Side-chain swaps in a nanobody against a Syntrophomonas Se/S carrier-like protein

The surface this nanobody covers is made of a short helix, a neighbouring pair of strands and the C-terminal tail, with exposed hydrophobic side chains set among polar ones. It belongs to a putative Se/S carrier protein-like domain-containing protein from Syntrophomonas. All structures and binding effects here are computed, not measured.

Target sequence: MSNELLRSNNYALLTFASTSHALKAEKLLKSRQADFLVIPTLREISTSCGLSIKIAPANLLDYYNYLSGNKVLIEGTYQVAKEGKKNRVEQIQV

Starting nanobody: DVQLQASGGGSVQAGGSLRLSCVASQNIDSLNFMGWYRQVPGSQRERVALISRTTPIYAGSVEGRFTISRDNAKNSIYLQMNNLKPEDSAVYYCRANAWGEYWGQGTQVTVSS

Predicted structure:
């Protein structure tokens, strides 16, 4: 987990079909020594699970492919920009 | 805004090869990823291949036959299509993702038996 990602105002966010899938994603990403954070799902996003994974946008495709290939059910993929106390959120199709 | 120009489509007999090119109007290092989609009349666009700075991914139907690559100096991606089959006939669209989705105008690929 890098300090750069923790403080980032521009990141990608993965949401999951269930808490079980979010926890599986965390375990898989840890096993790859991936740079990610688990955060509460942003209130701007309607989702089935309140846990999300924050990553750098440049890693989105690689981590998405890894998780999907290991049968993690990703519910949605988003790009987020923090603008003061508000978030600009845009859904991405992968 | 990112402008995308796709080219390289054409007609070829089954078993043949084509190479598609897509040129972006800006430095592709600033994009999250790029890729190729294809569409036949009456169907939705389907993902063919995506590429970021790291690893490409492919649809199962093209894996082993198609190769996506990028050339940062030319702000371009390419799709090398080998061992083409009639079912590969479609309009192929270049896509880029950043803050938004950007699509090229498409290039027709026609594979005759």

Numbering runs sequentially along each chain, not by an antibody scheme. The binder's CDR2 meets the helix, with Leu50, Ser52 and Ile57 around target Leu61. Binder Trp99, in CDR3, lies across the strands, while binder Arg47 and Arg95 hydrogen-bond to the tail's backbone. Each variant is made from the parent, the best design so far, and compared with it.

The sequence containing Asn32Ala and Ile57Ser is predicted to bind more loosely. In the parent, Asn32 of CDR1 rests on target Pro57 and hydrogen-bonds to target Gln79, while binder Ile57 covers the helix's Leu61 and Asn65. The variant has no reliable pose, but removing both an amide and a branched hydrophobic group plausibly weakens those contacts.

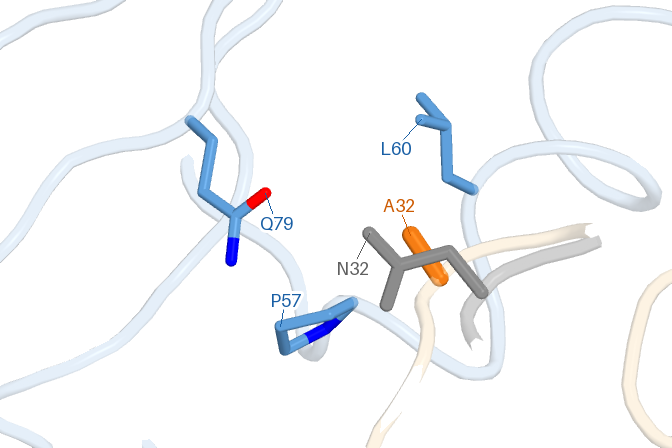
Asn32Ala beside target Pro57, Leu60 and Gln79, with the old side chain gray, the new one orange and target residues blue. The close-ups each come from a single predicted structure, whose polar contacts are dashed; only those that persist from model to model count as bonds in the text.

When you put Phe33Tyr into the binder, predicted affinity falls. This CDR1 ring leaves target Ile92 for Leu61, the hydrogen bonds to target Gln79 and Val94 disappear, and binder Trp99 loses target Glu90. One added hydroxyl seems enough to unsettle the fit in these hydrophobic surroundings.

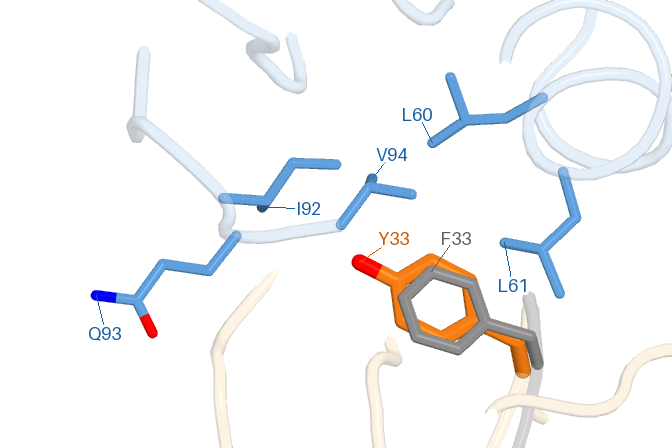
Phe33Tyr with target Leu60, Leu61, Ile92, Gln93 and Val94.

Phe33Ile and Ser52Tyr, when placed in the parent, shift modelled binding unfavorably. One removes the ring lying against target Ile92, and the other adds a ring where a small serine meets target Leu61. No convincing complex emerges, and either swap could be responsible.

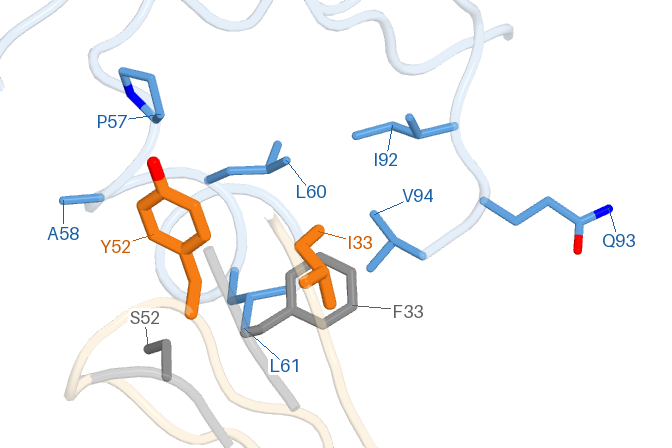
Phe33Ile and Ser52Tyr with target residues including Ala58, Leu61, Ile92 and Val94.

With Asn32Arg and Arg95Tyr applied, binding is predicted to be reduced. The parent's residues hydrogen-bond to target Gln79 and the backbone of Gln93. The variant docks differently, with its Arg32 bonded to the backbone of target Thr41 and its Tyr95 against target Pro40, apparently a poor exchange.

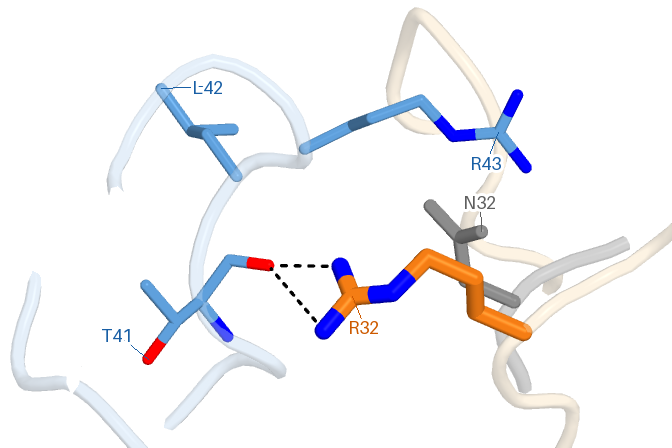
Asn32Arg near target Thr41, Leu42 and Arg43, with the old binder laid onto the new pose.

If Ser52Tyr and Thr54Tyr are made, binding is expected to be far poorer. In the parent, Ser52 sits against target Leu61 and Thr54 grazes target Asp62. Two large rings may crowd CDR2 against the helix, though there is no dependable pose to confirm it.

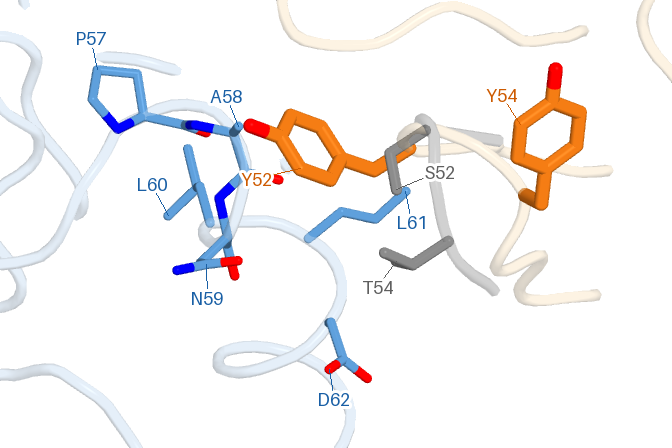
Ser52Tyr and Thr54Tyr laid onto the parent's pose, beside target Pro57 through Asp62.

The sequence containing Asn97Val and Ala98His binds about as tightly as the parent in the prediction. In CDR3, Asn97 only brushes target Gln79 and Ile92, whereas valine settles onto Ile92; His98 finds no regular partner. Binder Phe33 also gains target Val94, but the extra hydrophobic contact brings no net benefit, and neither swap is kept.

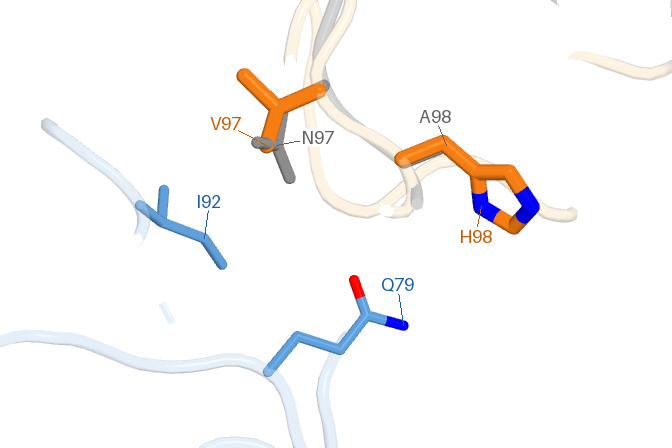
Asn97Val and Ala98His with target Gln79 and Ile92.

When you put Thr54Arg and Trp99Tyr into the binder, computed affinity drops. The tryptophan spans target Gln79, Val80, Ala81, Arg88 and Glu90, but tyrosine reaches only target Asn10, and the arginine holds nothing steadily. Binder Asn32 moves from target Gln79 to Ala58, and binder Phe33 leaves target Ile92. Losing the broad cover over the strands is a likely cause, though not an isolated one.

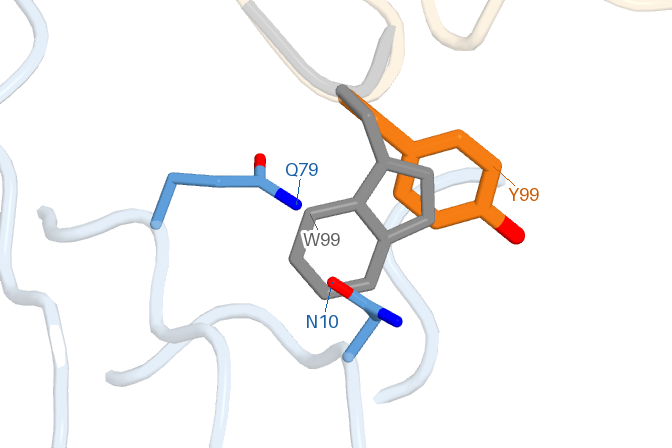
Trp99Tyr with target Asn10 and Gln79, the old binder laid onto the new pose.

Thr55Ser and Trp99Phe, when placed in the parent, leave predicted binding about where it was. Phenylalanine keeps the tryptophan's strand contacts except target Glu90, so a nonpolar ring appears adequate here. Binder residue 55 still skims target Asp62, though no longer Leu61. The parent stays.

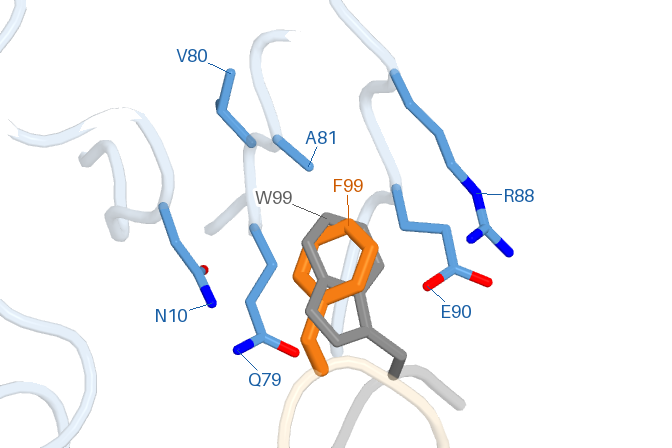
Trp99Phe with target Asn10, Gln79, Val80, Ala81, Arg88 and Glu90.

With Ala98His applied alone, modelled binding is enhanced, and this variant becomes the parent. The alanine lightly touches target Gln79 and the histidine makes no lasting contact, so the contacts do not explain the gain. Since the same swap was neutral alongside Asn97Val, the valine may have cancelled its benefit.

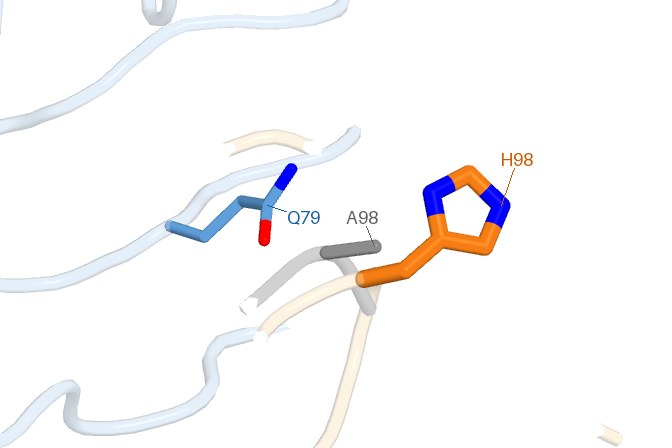
Ala98His beside target Gln79.

If Thr54Gly and His98Tyr are made, binding is expected to be better, and both are carried forward. Glycine gives up a glancing contact with target Ala58, tyrosine just reaches target Gln79, and binder Thr55 comes off target Asp62. None of that clearly accounts for the improvement, although glycine might let the CDR2 turn relax.

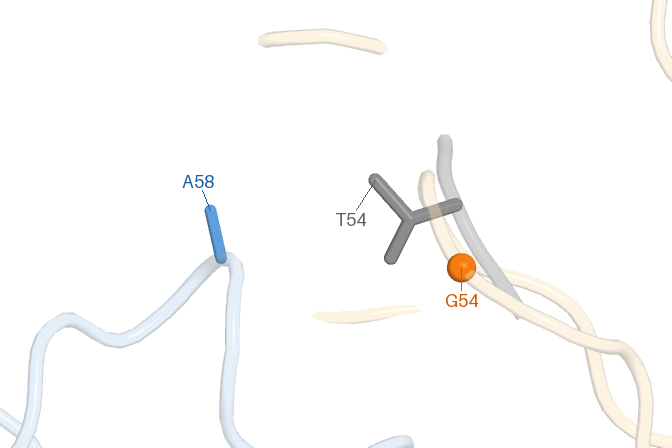
Thr54Gly beside target Ala58.

The sequence containing Asn32Asp and Arg95Tyr is predicted to bind with roughly unchanged tightness. The pose changes, however: hydrogen bonds to target Gln79 and Gln93 give way to a salt bridge from binder Asp32 to target Arg43, with binder Tyr95 on target Pro40. Both variants that replace this pair dock differently, suggesting that the original residues help set the orientation. The swaps are not kept.

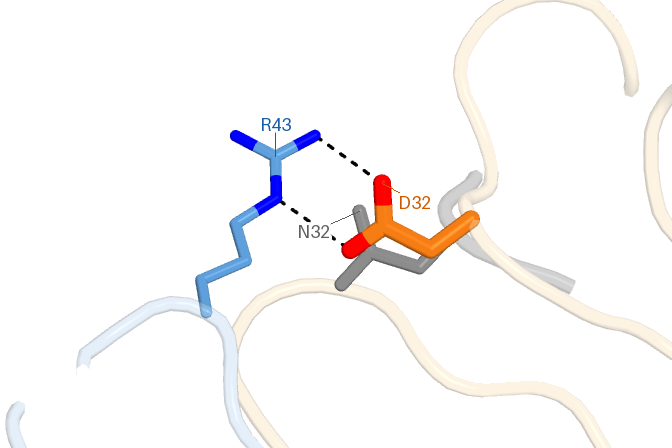
Asn32Asp with target Arg43, the old binder laid onto the new pose.

When you put Ser52Gly and Trp99Phe into the binder, predicted affinity falls. Glycine scarcely reaches target Leu61, while phenylalanine keeps a backbone hydrogen bond to target Gln79 but loses Val89. Trp99Phe was tolerated earlier, which points toward the missing serine side chain, although the parent and the accompanying swap were different then.

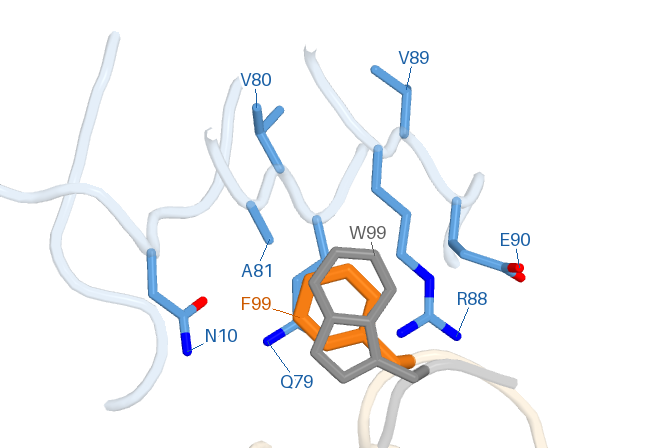
Trp99Phe with target residues including Gln79, Ala81, Arg88, Val89 and Glu90.

Ser52Lys and Arg53Met, when placed in the parent, shift computed binding favorably, and both are kept. Lysine lies against target Ala58 as well as Leu61, while methionine, like the arginine, only grazes Ala58. Lysine's flexible hydrocarbon stem may follow the helix in a way that glycine or a rigid tyrosine cannot, but neither swap is tested alone.

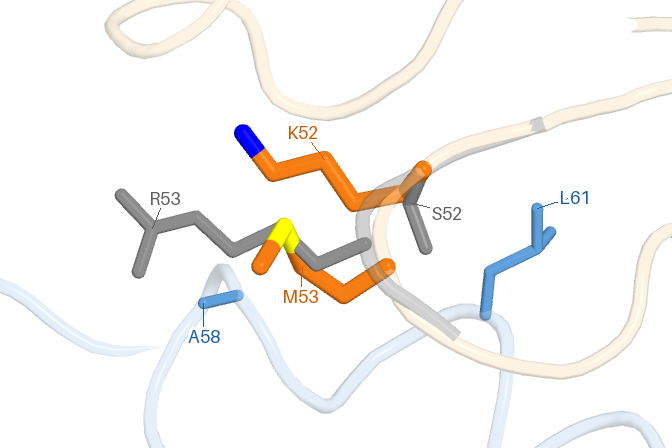
Ser52Lys and Arg53Met with target Ala58 and Leu61.

With Ile57Asn applied, predicted binding is maintained, and the parent stays. The new amide hydrogen-bonds to target Asn65 but gives up Leu61. Binder Phe33 slides from target Leu61 to Val94, and binder Arg47 loses its bond to the tail. The polar gain seems to balance the losses.

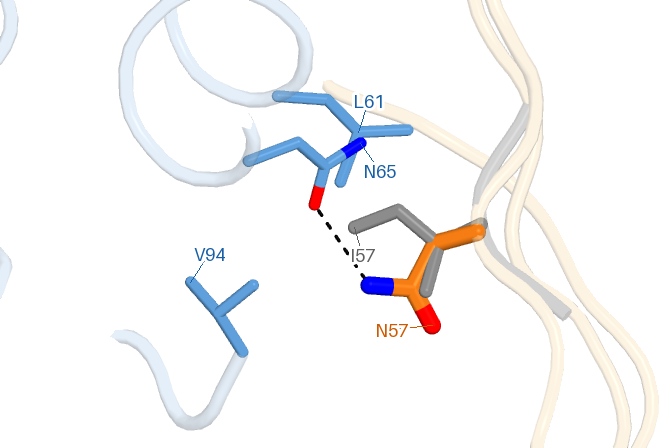
Ile57Asn with target Leu61, Asn65 and Val94.

If Gly100Asp is made, binding is expected to be much poorer. This glycine follows binder Trp99 and sits just within reach of target Glu90. The variant cannot be placed with confidence; an aspartate might repel the glutamate, or distort the loop that presents the tryptophan.

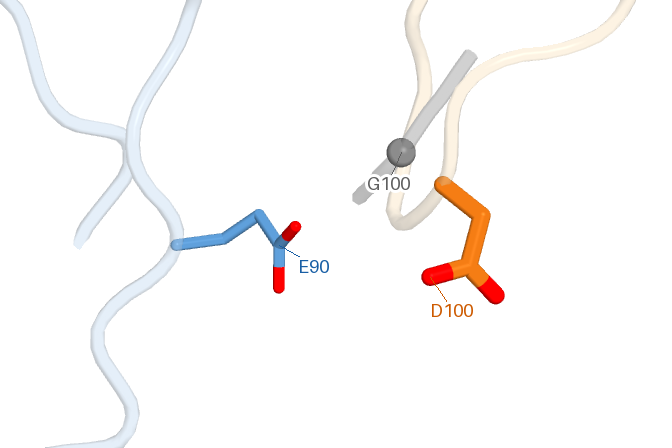
Gly100Asp laid onto the parent's pose, beside target Glu90.

The sequence containing Leu50Gly and Met53Leu is predicted to bind far more loosely. Binder Leu50 bridges target Leu61 and Val94, whereas Met53 merely brushes target Ala58. With no trustworthy pose the cause is uncertain, but a cavity between helix and tail seems likelier than harm from the conservative swap at 53.

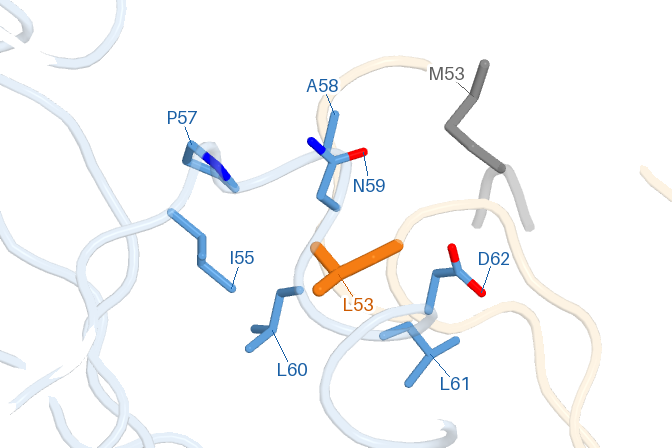
Met53Leu laid onto the parent's pose, with target Ile55 and Pro57 through Asp62.

When you put Met53Arg and Pro56Ala into the binder, modelled affinity rises, and both are kept. The restored arginine now rests on target Ala58 and hydrogen-bonds to Asn59. Binder Thr55 settles against target Leu61 and Asp62, and binder Phe33 trades target Leu61 for Val94. Binder residue 56 has no steady contact either way, but since arginine only grazed the helix earlier, removing the proline may help the loop close in.

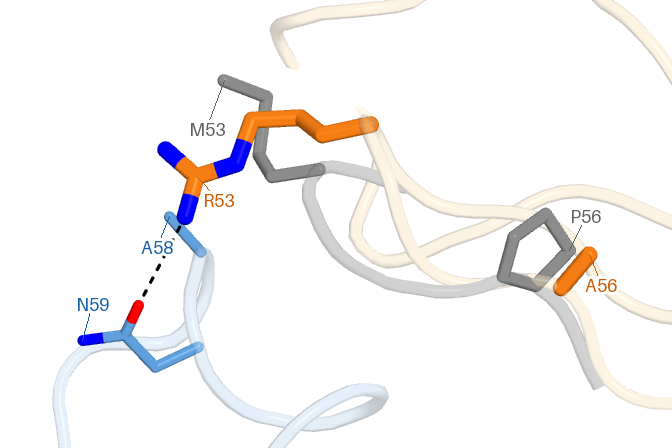
Met53Arg and Pro56Ala with target Ala58 and Asn59.

This last variant is the best overall, with a confidently modelled interface and far better predicted binding than the start. Its net changes are Ser52Lys, Thr54Gly, Pro56Ala and Ala98Tyr.

Final nanobody: DVQLQASGGGSVQAGGSLRLSCVASQNIDSLNFMGWYRQVPGSQRERVALIKRGTAIYAGSVEGRFTISRDNAKNSIYLQMNNLKPEDSAVYYCRANYWGEYWGQGTQVTVSS

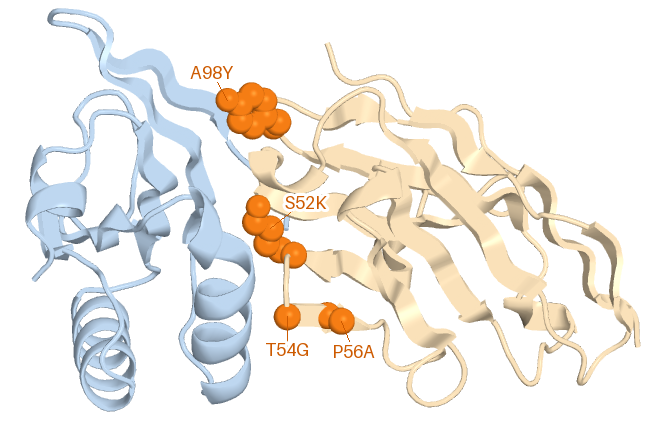
The final complex, with the target pale blue, the binder pale orange and side chains that differ from the start as orange spheres.

For this target, the predictions favor a hydrophobic centre, with binder Phe33 and Leu50 covering target Leu61, Ile92 and Val94, and a broad ring at binder position 99 across the strands. Tryptophan serves there, and phenylalanine is tolerated in one setting. Around that centre they favor hydrogen bonds from binder Asn32, Arg47, Arg53 and Arg95 to target Gln79, Val94, Asn59 and Gln93, respectively. Along the helix, the binder does best with a long, flexible lysine at 52 and small residues at 54 and 56, though each arrived with another swap, and 57 accepts isoleucine or asparagine. Histidine or tyrosine at 98 is favored for reasons the contacts leave open. The predictions argue against a hydroxyl on the binder's ring at 33 and an aspartate at 100 and, on the weaker evidence of paired swaps, against tyrosine at 52 or 99 and glycine at 50 or 52.